Q: How can an antibody grip a site that mixes greasy and charged side chains? The target is a Marinobacter glutaredoxin, where a helix displays tryptophan and valine beside lysine, and a loop carries acidic residues.

Target: MLHVFKRLFGDSTDTTNSEDSGSVHQQGLTLYYTPTCPFCAKVQWALVKHDLDIDKKNLLTSSGARDELVRGGGKPTVPCLRIERNGEDHWLYESDDIVAYLQKEAQANPRHQS

Starting antibody Fv: VH: EVQLVESGGGLIQPGGSLRLSCVVSGFTVSNSAMSWIRQAPGKGLEWVSVIFNDGMISYADSVKGRFTISRDSSQNTLYLQMNSLRAEDTAVYYCARYKPNGGAWGQGTLVTVSS VL: DIQMTQSPSPLSASVGDRVTITCQASQDVGDDANWYQQKPGKAPKLLIHDTSNLQAGVPSRFSGSGSGTDFTFTISSLQPEDIATYYCQQDRNPFQTFGGGTKVEIK

Here is the predicted structure of the unmutated complex.
């Protein structure tokens, strides 16, 4: 059982549920997706579960997004996560790998640790 | 305080249509994933549909093609349009806010599909 | 899609008894299992999220454990106010499937 992952979601405060609490925006992450892709839906649900707010590019509506994906990642398939870190871009494919990465990212930046 | 109030339930014949509403307060309806869950009388909970905070939608197979989830941020309201209703759709319908560490549920609205 | 099979149902116990409810997922859901309490005429209430994390204000007699496909919910010492139906739920994917429920009654 991975208990470190749970501290992000087990952080309880005396704060009321009346707040419209926003997601923690993560810099340097961009999800390339299409609205009808089931594997993309899996990744977007992981964003919901981990309360993560990242940049997203819909290949059908974002001008140039497909070209960026092919040029940087090497192929036009979705989902793909672009990771800008240490002055480098990493292009992560495969929905399960992306979900695992996002889970680790959420653990590294927990909200309201007390 | 977070509140969710469902309405629009009632008695309808098979093949009929109903639109359920869920007025929310204490948060903006589009800033959370929102779900419809139903419970047939004396039975368990069954997930029906979810609309993600970014607008993506999923449906249970049992309602796909007949039900439509939607929202209106200006009225802070979640909707469930139910078409081609069947007897097995008879249930209390709950709207719910998803949060990783605690959501909120309405008190439900009863839909009865009977001839 | 992912089915959650819950047992026992129903369950009768005495005040002070240890109550154990199990839930089995048809697929690996990691730690993405939640437990709800529903009292008659009321909406369900989340007690435990992500297998073992108690919600604020939930008494410490409630606990959860497990991972993967096998999950356990425990009431260490049943109280009269714990009469309710208990549901497990997975939220590994958007479908958020519930178990069939366990109605807990006092003997």

A: It needs both nonpolar packing and polar partners. Structures and outcomes here are computed, not measured. Numbering is sequential along each chain, and residues not marked heavy or light are the target's.

Initially, heavy F52 and Y98 and light P94 and Q96 surround W45. Light D32 and D91 form salt bridges with K49, while heavy T28 and N31 hydrogen-bond to D20. This design is the first reference, and each mutant builds on the current one.

Q: Does heavy F52→L/heavy D54→N/light H49→W weaken or strengthen the association?

A: It is predicted to weaken it. In CDR-H2, leucine keeps the packing on Q44 and W45, but neutral asparagine gives up the K56 salt bridge and Q44 hydrogen bond, a plausible cost. The light framework tryptophan finds no steady partner.

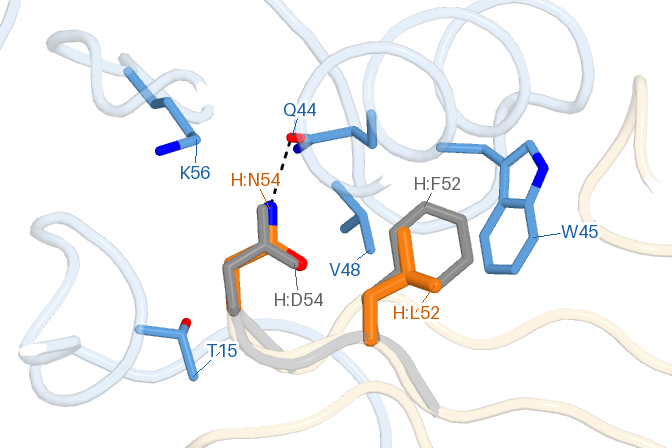
Heavy F52→L/D54→N near Q44, W45 and K56, with the old binder overlaid on the new pose, old side chains gray, new ones orange and target residues blue. Each close-up shows one of several predicted models, with close polar atoms joined by dashes; a bond that most other predictions lack is treated as absent in the text.

Q: Is light D31→E/D91→S/N93→Y a stronger binder?

A: No, it is modelled as weaker. In CDR-L3, serine keeps a backbone hydrogen bond with W45 but cannot form the K49 salt bridge. That may outweigh the tyrosine's new contacts with K42 and W45. Light 31 stays uninvolved.

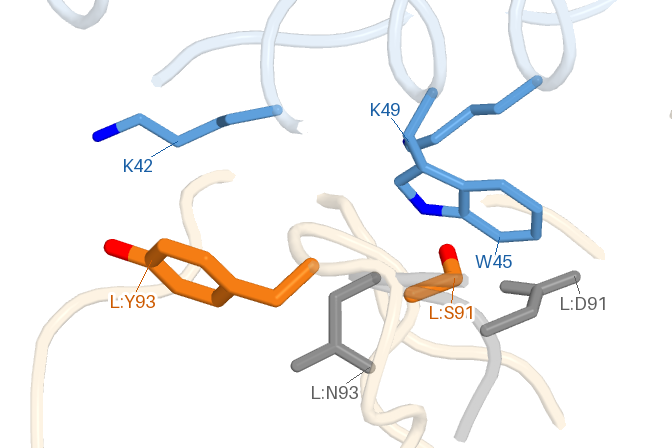
Light D91→S/N93→Y with K42, W45 and K49.

Q: Does heavy F52→Y/light D91→E tend to improve or spoil binding?

A: It is predicted to spoil it badly. Tyrosine adds V48 packing and glutamate still pairs with K49, but the pose shifts and light P94 leaves W45 for A41. The extra hydroxyl or longer acid may fit poorly.

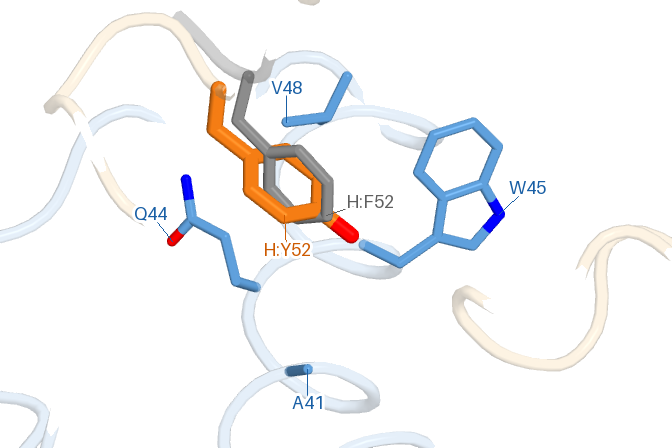
Heavy F52→Y with Q44, W45 and V48.

Q: What is the impact of heavy F52→M/light D50→E/light R92→N?

A: Positive, by prediction, so this becomes the reference. Flexible methionine keeps the Q44 and W45 packing, and heavy A33 gains V48, though heavy D54 loses its K56 salt bridge. Neither light position makes much contact. Removing an arginine near K49 may ease repulsion, but no substitution is isolated.

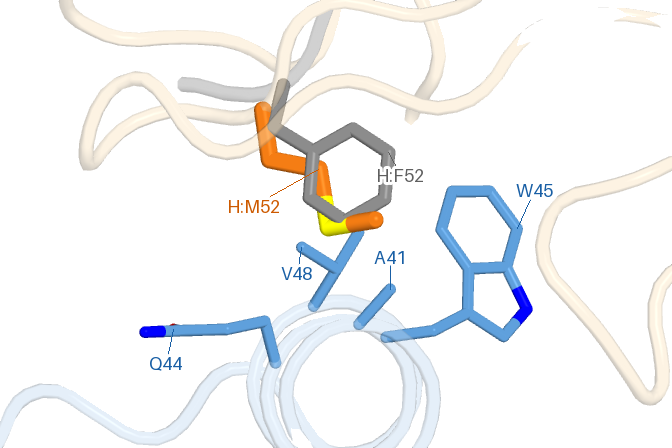
Heavy F52→M with Q44, W45 and V48.

Q: Does heavy A33→V/light Q96→Y weaken or strengthen the association?

A: It weakens it in the model. The larger side chains keep the same partners, V48 and W45 respectively, while heavy T28 loses its backbone hydrogen bond with D20. Crowding is a possible cause.

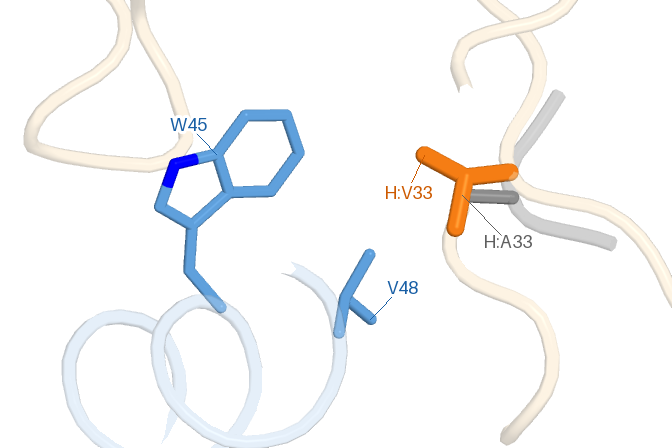
Heavy A33→V with W45 and V48.

Q: Is heavy N31→R/heavy M52→F/light Q96→E a stronger binder?

A: No, it is expected to be much weaker. In CDR-H1, arginine loses the asparagine's hold on D20 despite its complementary charge. Phenylalanine packs as methionine does, while glutamate puts a charge against W45, which may be costly.

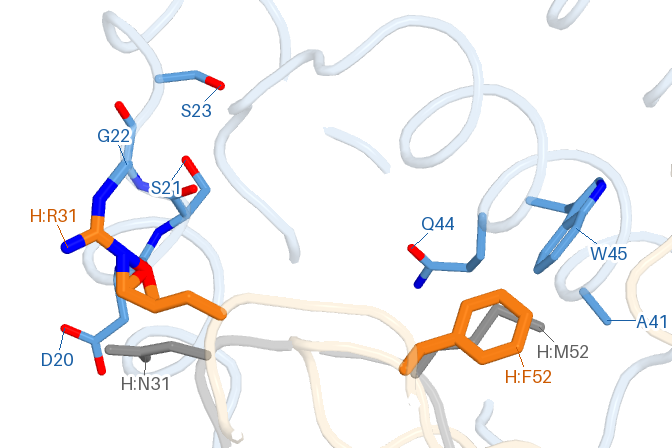
Heavy N31→R/M52→F with D20, Q44 and W45.

Q: Does heavy M52→F/S58→D improve or spoil binding?

A: The prediction is that it spoils it. Phenylalanine keeps Q44 and W45, and heavy 58 has no steady contact either way. Heavy D54 regains its salt bridge, but heavy A33 leaves V48 and heavy T28 loses a D20 bond.

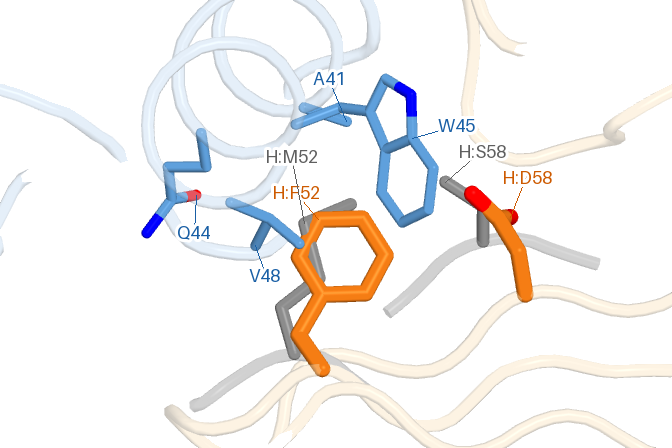
Heavy M52→F/S58→D near Q44, W45 and V48.

Q: How does heavy M52→F/light P94→H affect binding?

A: Positively, the model suggests, and both substitutions enter the reference. Phenylalanine now spans Q44, W45 and V48, while histidine replaces proline against W45. Since the same phenylalanine appears in two less favored mutants, the histidine's aromatic ring may be what helps, alone or in combination.

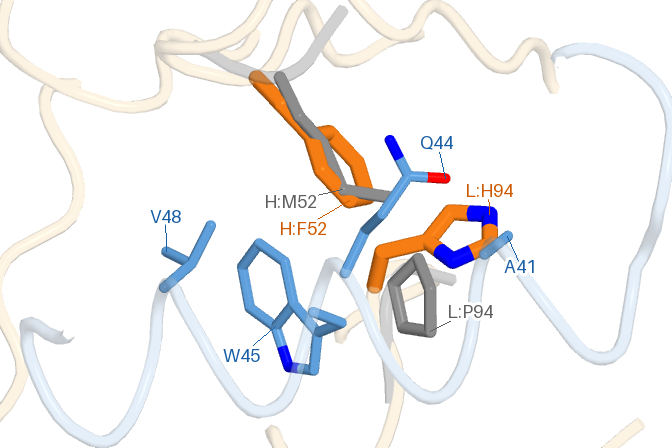
Heavy M52→F/light P94→H with Q44, W45 and V48.

Q: Does heavy N31→R/D54→S weaken or strengthen the association?

A: It is computed to weaken it. Arginine trades D20 for a salt bridge with D14. Serine keeps Q44 and K56 and adds a backbone bond with Y33, so losing D20 looks the likelier cost.

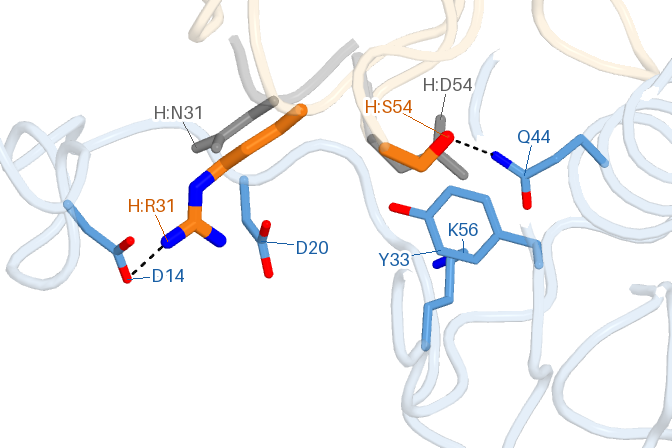
Heavy N31→R/D54→S with D14, D20, Y33, Q44 and K56.

Q: Is heavy S32→Y/heavy M56→I/light N92→K a stronger binder?

A: No, predicted binding is weaker. Isoleucine extends the packing from A41 and Q44 to Y33, P35 and C40, but heavy D54 loses its Q44 hydrogen bond. Tyrosine only grazes the acidic loop, and lysine restores a positive charge that may be unwelcome near K49.

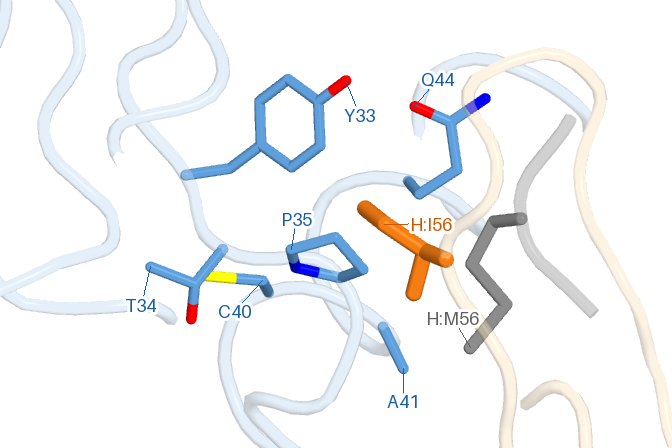
Heavy M56→I with Y33, P35, C40, A41 and Q44.

Q: Does heavy D54→S/heavy M56→I/light N93→T improve or spoil binding?

A: Neither, by prediction, so the reference stands. Isoleucine again spreads its packing, serine keeps the Q44 bond and adds Y33, and threonine only brushes W45, like the asparagine. These substitutions seem tolerated together, but the extra contacts bring no evident gain.

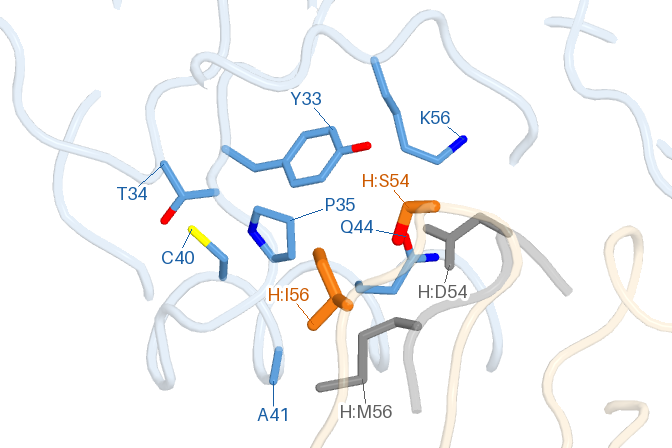
Heavy D54→S/M56→I with Y33, P35, Q44 and K56.

Q: What is the impact of heavy G26→L/F27→Y/P100→Y?

A: Strongly negative in the model. In CDR-H3, proline packs on K49, whereas tyrosine contacts H112 instead, and light D91 loses its backbone bond with K49. Heavy 26 and 27 lose their faint contact with D20. Both anchors may be disturbed.

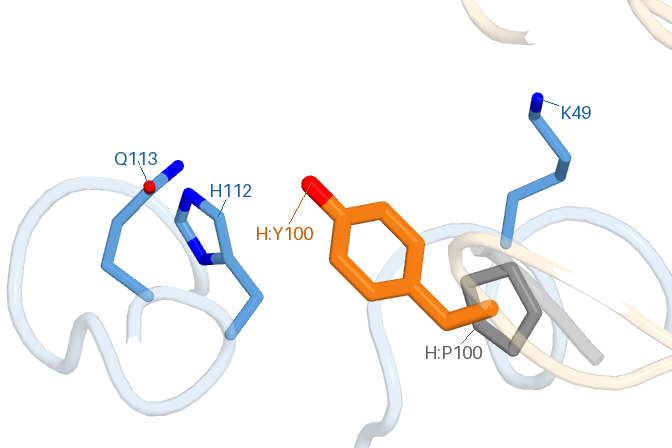
Heavy P100→Y with K49 and H112, the old binder overlaid on the new pose.

Q: Does heavy I57→T/light N93→T weaken or strengthen the association?

A: It is expected to weaken it. The heavy threonine grazes P35, the light one gains a backbone bond with W45, and the pose shifts. The contacts do not explain the decline.

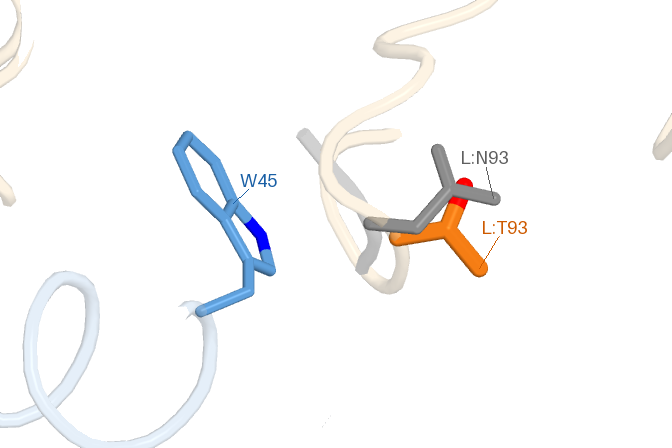
Light N93→T with W45.

Q: Is heavy N31→R/N53→L/R97→N a stronger binder?

A: No, it is modelled as weaker. Heavy 31 loses D20 and heavy 97, in CDR-H3, loses its salt bridge with E19, probably loosening the hold on the acidic loop. Leucine, like the asparagine it replaces, hardly reaches V48.

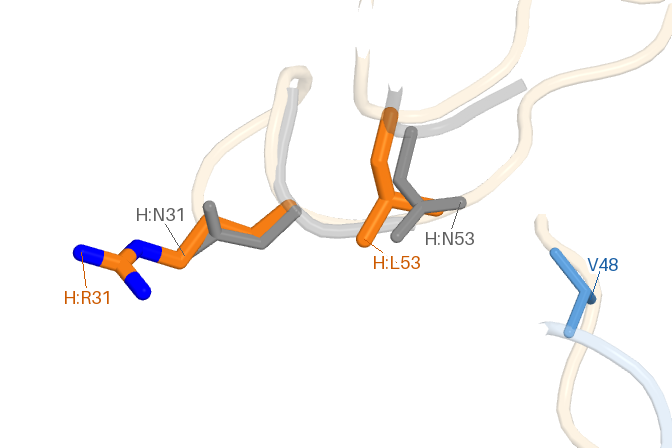
Heavy N31→R/N53→L with V48, the old binder overlaid on the new pose.

Q: Does heavy T28→Y/heavy Y98→E/light H94→W improve or spoil binding?

A: It is predicted to spoil it severely. Heavy 28 loses its hydrogen bonds with D20. At heavy 98, a ring covering W45, V48 and K49 gives way to an acid touching only W45. Tryptophan reaches A41 and K42 as well as W45, but those losses obscure its own effect.

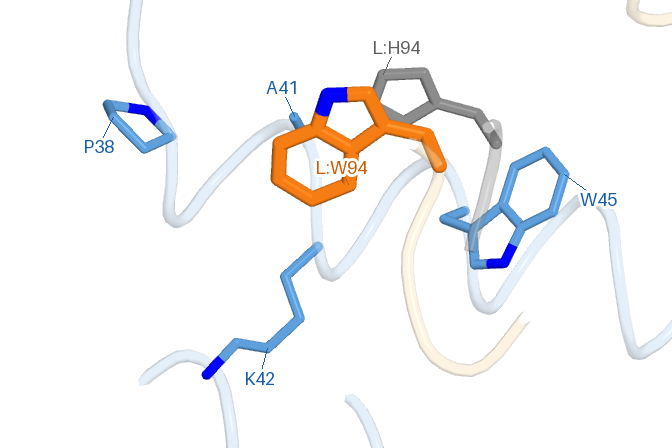
Light H94→W with A41, K42 and W45.

Q: How does heavy D54→N/heavy R97→M/light D91→Y affect binding?

A: Negatively, according to the model. Asparagine keeps Q44 and K56, but methionine loses the E19 salt bridge, and tyrosine packs on K49 without pairing with its charge. Heavy P100 also leaves K49. The two lost ion pairs are the likely cause.

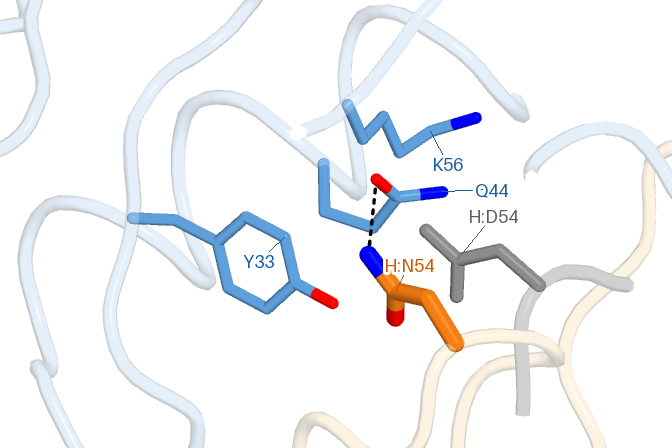
Heavy D54→N with Y33, Q44 and K56.

Q: Does heavy D54→S/Y98→L weaken or strengthen the association?

A: It weakens predicted binding. Serine preserves the aspartate's contacts, while leucine keeps W45 but loses V48 and K49. As with glutamate there, a smaller side chain seems unable to span what tyrosine covers.

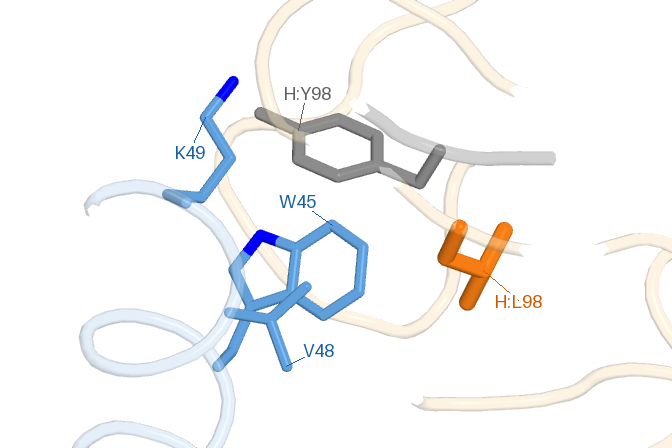
Heavy Y98→L with W45, V48 and K49.

Q: Which design is best overall?

A: The one carrying light D50→E/R92→N/P94→H, with heavy F52 restored. Its predicted interface is confident and ranks far above the starting one.

Final design: VH: EVQLVESGGGLIQPGGSLRLSCVVSGFTVSNSAMSWIRQAPGKGLEWVSVIFNDGMISYADSVKGRFTISRDSSQNTLYLQMNSLRAEDTAVYYCARYKPNGGAWGQGTLVTVSS VL: DIQMTQSPSPLSASVGDRVTITCQASQDVGDDANWYQQKPGKAPKLLIHETSNLQAGVPSRFSGSGSGTDFTFTISSLQPEDIATYYCQQDNNHFQTFGGGTKVEIK

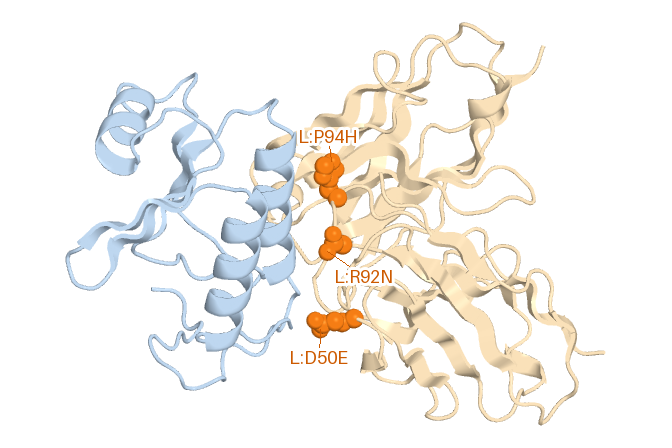
The final complex, with the target pale blue, the binder pale orange and side chains differing from the start as orange spheres.

Q: What does this target want from a binder?

A: The predictions favor rings around W45: heavy F52 and Y98, which also cover V48, and light H94, with neutral light Q96 alongside. At K49 they favor the short acids light D32 and D91, packing from heavy P100, and perhaps no positive charge at light 92. The acidic loop suits small hydrogen-bonding residues at heavy 28 and 31 for D20, and heavy R97 for E19. Heavy 54 and 56 seem more forgiving, with a small polar residue bonding to Q44 and a nonpolar one packing on A41.

Because the substitutions come in groups, individual roles remain inferences. The predictions argue against shrinking heavy Y98, enlarging heavy T28, N31 or P100, and trading the E19 or K49 salt bridges for extra packing.